# Side-chain substitutions in a minibinder against 5-formyltetrahydrofolate cyclo-ligase

The target is 5-formyltetrahydrofolate cyclo-ligase from Weissella ceti.

Target sequence: MKTKAEIRENGLTYYANQTSEERATLMQFVVRQVTATNVWQNAEHIALTLSQSNELPTELLIQTALLQKKKVYLPRVAPNHQLKFIQIDETTQYEKHRFGMLEPIGDVLIDVTELDLIMVPGIAFSEQGDRVGFGGGYYDRFLAEHKEISTMGIAATELITVAPNWHVEPFDVSVDTIVRIGERHA

Starting minibinder: MEKYTFFEIILQALMGRLQYFADKFKEYGPSSFSKEDKEDIIEFAIVLASLEKKERKFKKKKKKKKKKKR

Modelled complex:
């Protein structure tokens, strides 16, 4: 058994140690493997995340979603540990906050009941859908109130276990679909 | 007050791969590019060109909107 903190440190280190070349390859695998799923292909309103440099890269996936004419939303933290989802397009601007996080500039919020698919950020997953997030509990809280939304988790294959090797709390919300990045070749 | 376009975000994310291609071209010439290298270059060019084209169209609409509000 490992602590969630140990798993987070391992995962963040894994991505931080990627060369720029390896990271660009991960970006391409993310696009190819995520967009090949039926869940993605059938979704019109999709919530994604814009990852930091020590996370699995999502930049190309976001642009691909926009090129496919999907409605794309990114999270913004709101008071009382809430998440709001802001619609973006190719002209959206982003501002860098104190800790280096990029947040979209915009004021068009989605009614979350209209989301078809939400990509739930996590540093590690199990094949059963268990997730280690980044420690704030924002998505667990949000998803507990919106269990009807289809959920997807993505991570490098090296960060996905068959079963969770951490303690899963009763309040932890699992994801419906797991996509292992980097195992495109059977 | 630093604001970034998505073009700039994508370009920054791709810079390492673009630098790899630039270095490969400089060191070994264009004949060194594999089929996969060429496909990657084309994919990146399409993504960046689409973003730049959308940005120009948005700027033109914004200028026309300002003139109409006069």
């Amino acid at each position: 058994m490992k602590t969630k903190a140990e798993i987070r440190e391992n995962g963040l280190t894994y991505y931080a140690n990627q060369t720029s070349e390896e990271r660009a390859t991960l970006m391409q695998f993310v696009v190819r493997q995520v967009t090949a799923t039926n869940v993605w292909q059938n979704a019109e309103h999709i919530a994604l995340t814009l990852s930091q440099s020590n996370e699995l890269p999502t930049e190309l996936l976001i642009q691909t979603a926009l090129l496919q004419k999907k409605k794309v939303y990114l999270p913004r933290v709101a008071p009382n540990h809430q998440l709001k989802f802001i619609q973006i397009d190719e002209t959206t601007q982003y501002e860098k906050h104190r800790f280096g996080m990029l947040e979209p500039i915009g004021d068009v919020l989605i009614d979350v009941t209209e989301l078809d698919l939400i990509m739930v950020p996590g540093i590690a997953f199990s094949e059963q859908g268990d997730r280690v997030g980044f420690g704030g509990g924002y998505y667990d809280r949000f998803l507990a109130e919106h269990k009807e939304i289809s959920t997807m988790g993505i991570a490098a294959t090296e960060l996905i276990t068959v079963a969770p090797n951490w303690h899963v709390e009763p309040f932890d919300v699992s994801v419906d679909t797991i996509v292992r990045i980097g195992e495109r070749h059977a | 007050m630093e604001k970034y376009t998505f073009f700039e975000i994508i370009l920054q994310a791709l810079m390492g791969r673009l630098q790899y291609f630039a270095d490969k071209f400089k060191e070994y010439g264009p004949s060194s590019f594999s089929k996969e290298d060429k496909e990657d270059i084309i994919e990146f060019a399409i993504v960046l060109a689409s973003l730049e084209k959308k940005e120009r169209k948005f700027k033109k609409k914004k200028k026309k909107k300002k003139k109409k509000k006069r």

All structures and binding outcomes here are computational predictions, and none is a laboratory measurement.

## E36Q and E43Y

With E36Q and E43Y in its second helix, the candidate outperforms the starting design in silico. Binder E36 has no stable contact with the target, whereas Q36 rests against target R32. Binder Y43 gives up the glutamate's hydrogen bond to target Q28, lies against L60 and L67, and hydrogen-bonds to T64.

Tyrosine plausibly suits this stretch of target helix because its ring can cover the leucines while its hydroxyl meets the threonine. Binder R17 and S50 also gain hydrogen bonds, to target Q28 and E90 respectively. Neither substitution can take sole credit, and both are carried into the running best.

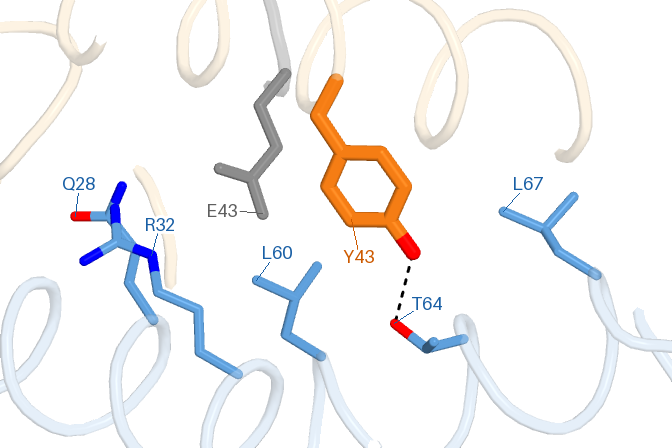
Close-up of E43Y near target Q28, R32, L60, T64 and L67, with the old side chain gray, the new one orange and target residues blue. Here and below, any dashes link polar atoms that lie close in one sampled model; the text counts only contacts that most of the models share.

## Y4P and F6Y

Combining Y4P and F6Y gives a candidate predicted to bind far more weakly than the running best, with no reliable placement on the target. Binder Y4 sits in a short strand, making a backbone hydrogen bond with target Y94 and touching K96 and L102. Binder F6, in the first helix, nestles against target I62, Q63 and Y94.

Proline lacks an amide hydrogen and restricts the backbone, so it could disrupt the strand pairing, but this candidate cannot separate that from the effect of F6Y. Both are dropped.

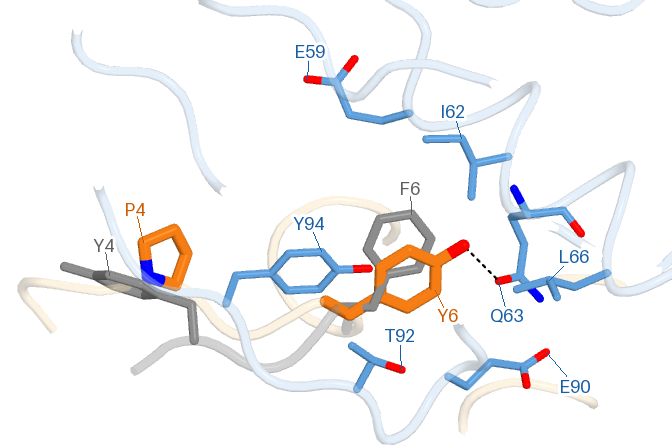
F6Y and Y4P with target E59, I62, Q63, L66, E90, T92 and Y94.

## F6Y

On its own, F6Y underperforms by a wide margin in silico. The model no longer settles on a bound arrangement, although the only addition is a hydroxyl. The phenylalanine's site among target I62, Q63 and Y94 may have no room for a longer ring, or no suitable partner for a polar tip. This substitution is enough to account for the preceding result, so the cost of Y4P is unknown. F6 stays.

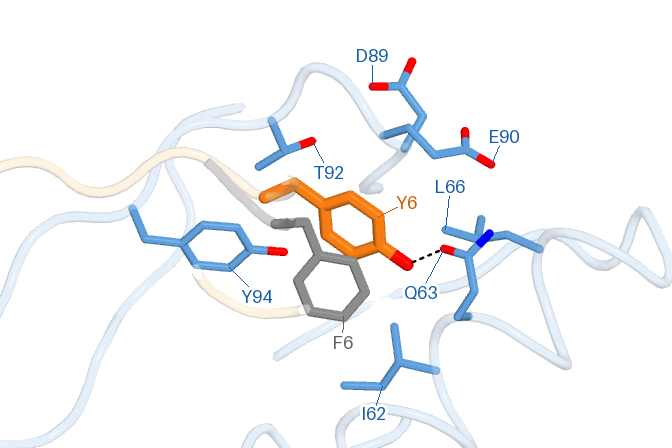
F6Y beside target I62, Q63, L66, D89, E90, T92 and Y94.

## Y43D

Predicted binding is much weaker with Y43D. The tyrosine covers target L60 and L67 and bonds to T64, while the aspartate candidate has no trustworthy docked structure. A short, charged side chain probably can neither shield the leucines nor reach Q28 as the original glutamate does. The running best keeps Y43.

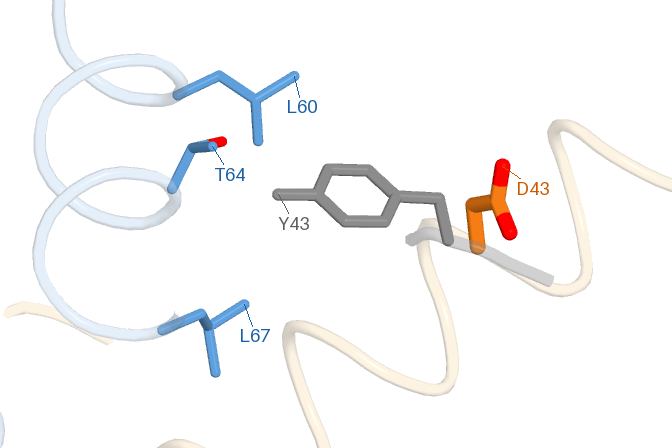
Y43D opposite target L60, T64 and L67.

## K35E and V47I

The candidate carrying K35E and V47I is predicted to bind more weakly. Binder position 35 makes no lasting target contact with either charge. In the same helix, I47 retains the valine's contacts with target L60 and Q63 and extends to L67.

The contacts do not explain the loss. The extra methyl group might crowd the interface, or the charge reversal might act indirectly. Neither substitution is kept.

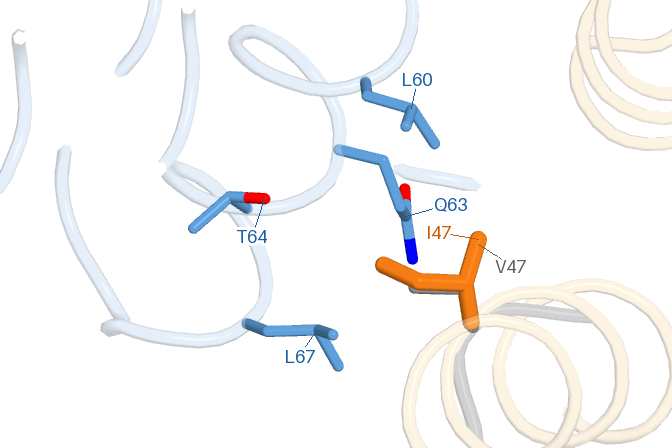
V47I with target L60, Q63, T64 and L67.

## E2K, G16P and R17P

Together, E2K, G16P and R17P leave predicted binding essentially unchanged. Binder position 2 only grazes target Y94, E95 and K96 before and after, and position 16 stays marginal near target S20. Binder P17 keeps the contact with target A24 but loses the arginine's salt bridge to E21 and hydrogen bond to Q28.

Those polar links may be worth little, or their loss may be offset by new packing elsewhere, such as binder I9 against target L50. The running best stands.

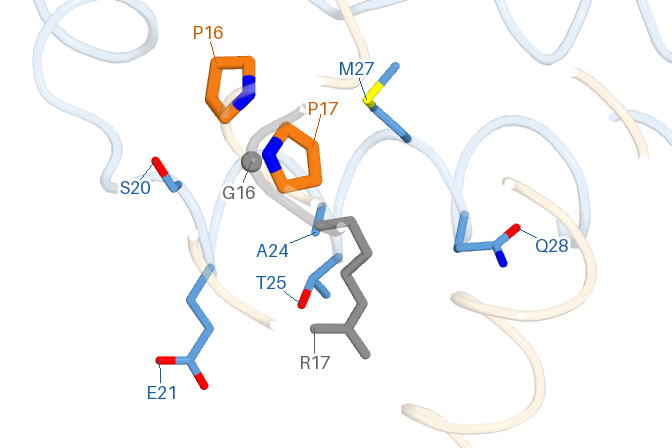
R17P and G16P near target S20, E21, A24, T25, M27 and Q28.

## L51E

L51E makes the candidate underperform severely in silico. Binder L51, in the second helix, lies against target Q63 and E90, and with glutamate there the complex cannot be modelled with confidence. A likely reason is that a nonpolar contact is exchanged for a negative charge next to the target's own E90. The leucine is retained.

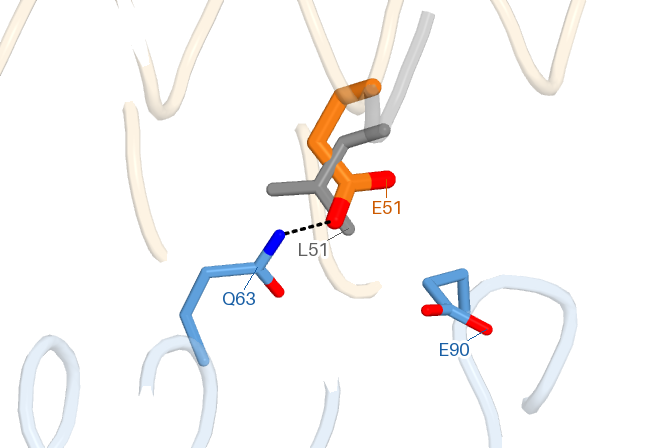
L51E beside target Q63 and E90.

## F6M, D40E and L51K

With F6M, D40E and L51K, the modelled binding is weaker than that of the running best. Binder M6 touches the same target residues as the phenylalanine: I62, Q63 and Y94. Binder E40 preserves the hydrogen bond to target Q28 but loses the aspartate's salt bridge with R32.

Binder K51 makes no persistent contact, even though its charge complements target E90, which suggests that leucine's packing matters as well as charge. Any of the three substitutions could contribute to the decline, and all are discarded.

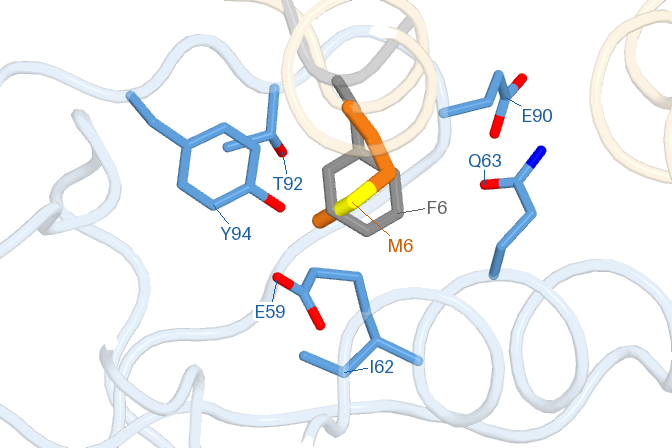
F6M among target E59, I62, Q63, E90, T92 and Y94.

## Y4P, F6Y and I10M

A candidate with Y4P, F6Y and I10M is predicted to bind far more weakly. It has no dependable bound structure, so there is nothing to compare with binder Y4's strand pairing, F6's packing or I10's contact with target E59. Since F6Y does similar damage alone, the result says little about I10M. The running best is unchanged.

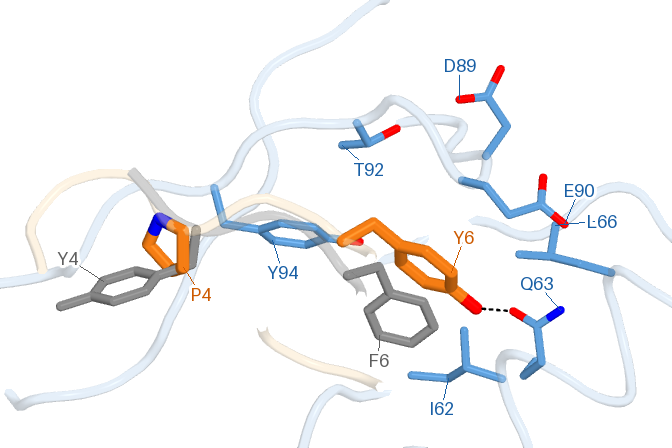
F6Y and Y4P with target I62, Q63, L66, D89, E90, T92 and Y94.

## K3F, F6H and Q36D

The combination of K3F, F6H and Q36D underperforms in silico. In the binder's strand, F3 adds target E95 to the lysine's contact with I105. Binder H6 hydrogen-bonds to target Q63 and Y94 and makes a backbone bond with T92, but no longer touches I62. Binder D36 forms a salt bridge with target R32.

Meanwhile, binder Y43 and V47 both lose target L60, and binder F44 loses Q28. The new polar bonds may not repay the lost packing, though no single substitution can be blamed. None is carried forward.

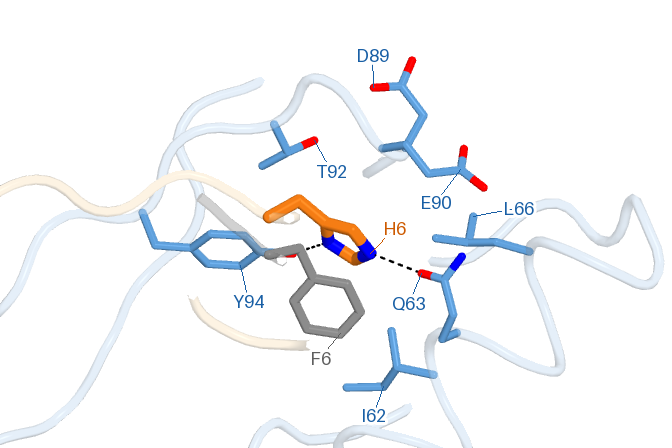
F6H with target I62, Q63, L66, D89, E90, T92 and Y94.

## Y4W, R17T and Y43I

Predicted binding falls steeply with Y4W, R17T and Y43I, and the binder's position becomes uncertain. Tryptophan adds bulk where binder Y4 meets target K96 and L102. Threonine lacks the reach of binder R17 toward target E21 and Q28, and isoleucine cannot reproduce Y43's hydrogen bond to target T64.

An earlier candidate loses the arginine without a net penalty, so positions 4 and 43 are the likelier causes. All three substitutions are set aside.

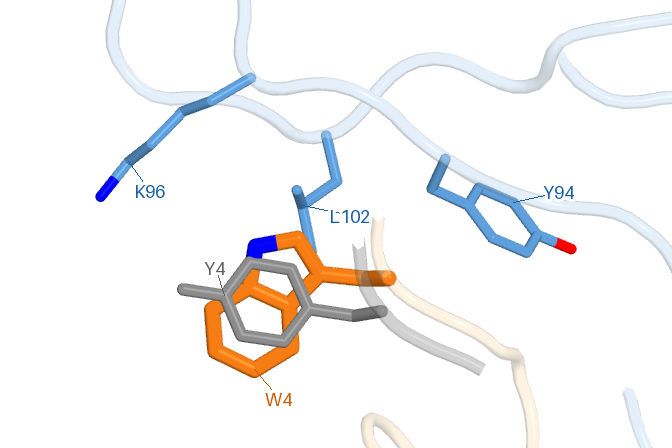
Y4W near target Y94, K96 and L102.

## Y20I, Y43L and K54E

The candidate bearing Y20I, Y43L and K54E greatly underperforms the running best in silico, and no convincing complex emerges. In the running best, binder Y20 touches target E21, and binder K54 lies against target E90, with target K69 nearby. Glutamate at 54 could relieve repulsion from K69 but introduce it with E90. Leucine at 43 is nonpolar yet lacks the ring and hydroxyl. These effects cannot be separated, and the set is dropped.

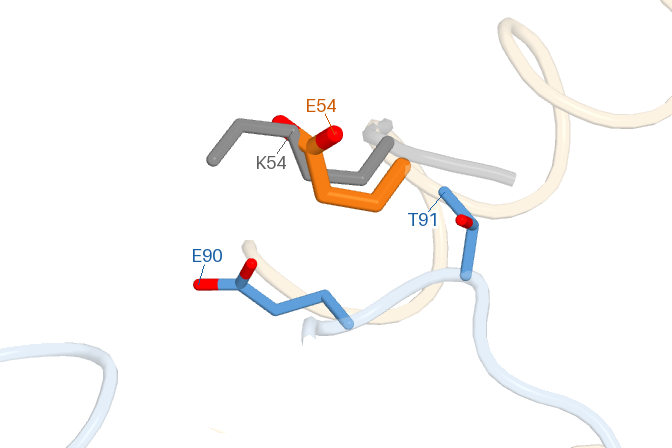
K54E beside target E90 and T91.

## I10M

With I10M alone, the candidate is predicted to bind more tightly. In the running best, I10 in the binder's first helix touches only target E59, while M10 also reaches L60 and Q63. The longer, unbranched side chain probably fits more closely along this target helix. M10 joins the running best.

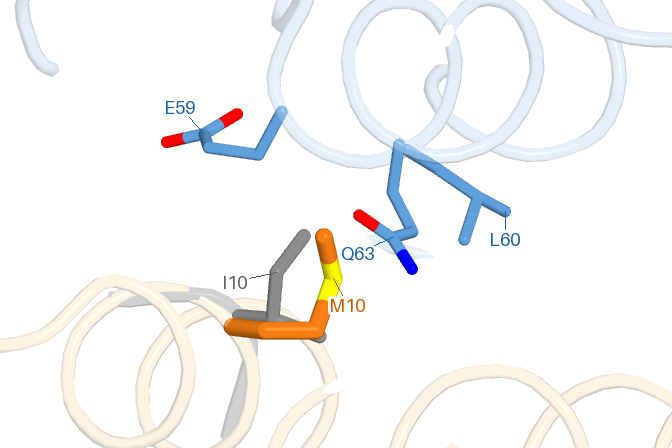
I10M against target E59, L60 and Q63.

## R17P, K60A and K65L

Adding R17P, K60A and K65L produces a candidate that outperforms in silico. In the M10 background, binder R17 already lacks its polar links and touches only target A24. P17 contacts both A24 and M27, a nonpolar patch that may suit its compact ring. Binder L14 also gains target M27 as A13 loses it.

Binder positions 60 and 65 have no consistent target contact before or after, but indirect effects are possible, so the gain cannot be assigned to proline alone. All three enter the running best.

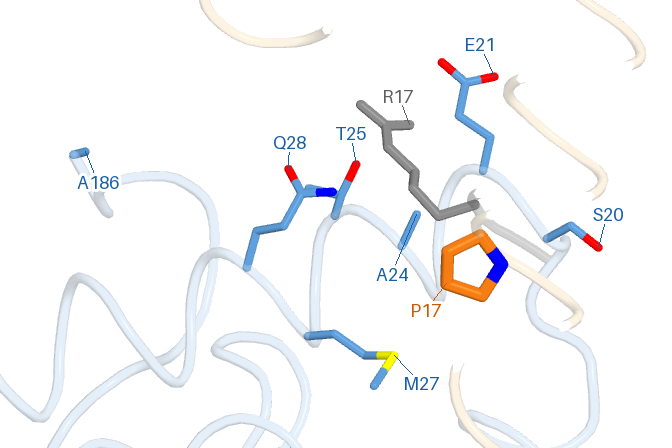
R17P with target S20, E21, A24, T25, M27, Q28 and A186.

## K3P and E55D

K3P with E55D makes no appreciable difference to predicted binding. Binder P3 keeps the contact with target I105 and adds Q93, while binder M1 loses target E95. Binder position 55 stays out of the interface with either acid. Position 3 appears tolerant, but neither substitution is adopted.

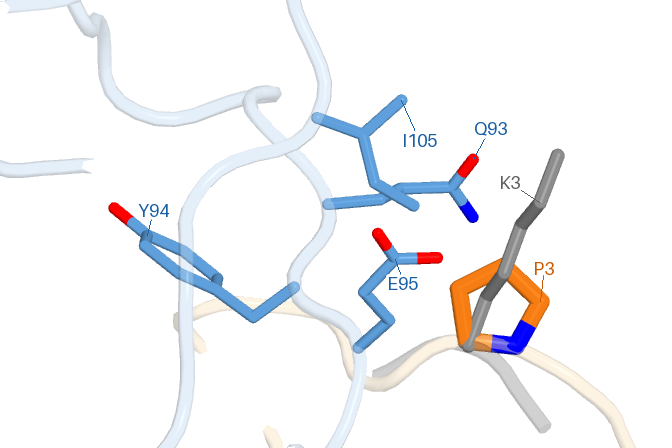
K3P near target Q93, Y94, E95 and I105.

## The final design

The best design overall carries I10M, R17P, E36Q, E43Y, K60A and K65L. It is predicted to bind far more tightly than the starting design, and its interface is modelled with confidence.

Final sequence: MEKYTFFEIMLQALMGPLQYFADKFKEYGPSSFSKQDKEDIIYFAIVLASLEKKERKFKAKKKKLKKKKR

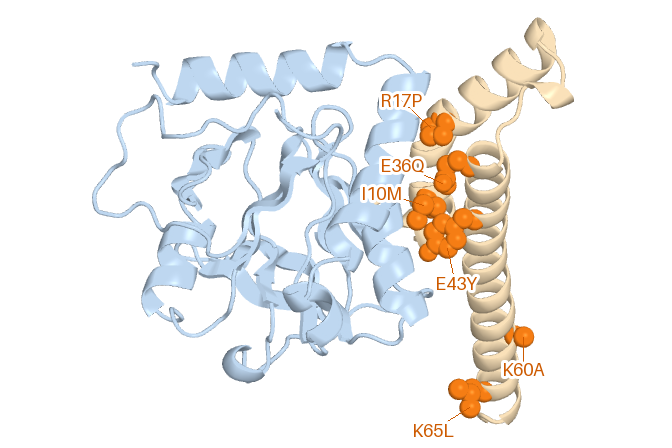
The whole final complex, with the target pale blue, the binder pale orange and side chains that differ from the start as orange spheres.

## What the target wants from a binder

The predictions favor close, largely nonpolar packing along the target helix running from E59 to L67. They prefer phenylalanine at binder position 6, methionine at 10, tyrosine at 43 and leucine at 51, each supported by a single-substitution comparison. Valine at 47 fits the same surface, though its evidence is less direct.

Around this core, the favored design pairs binder Y4 with the target strand at Y94 and places binder I9 against target L50, Y94 and L102. Binder D40 bonds to target Q28 and R32, binder S50 and K54 engage target E90, and binder P17 covers target A24 and M27. These contacts are not tested individually.

The predictions argue most clearly against tyrosine at binder position 6, aspartate at 43 and glutamate at 51. Aliphatic replacements for Y43 also fare poorly, though only in combinations. Extra hydrogen bonds or salt bridges do not ensure tighter predicted binding, particularly when packing on target L60 and I62 is lost.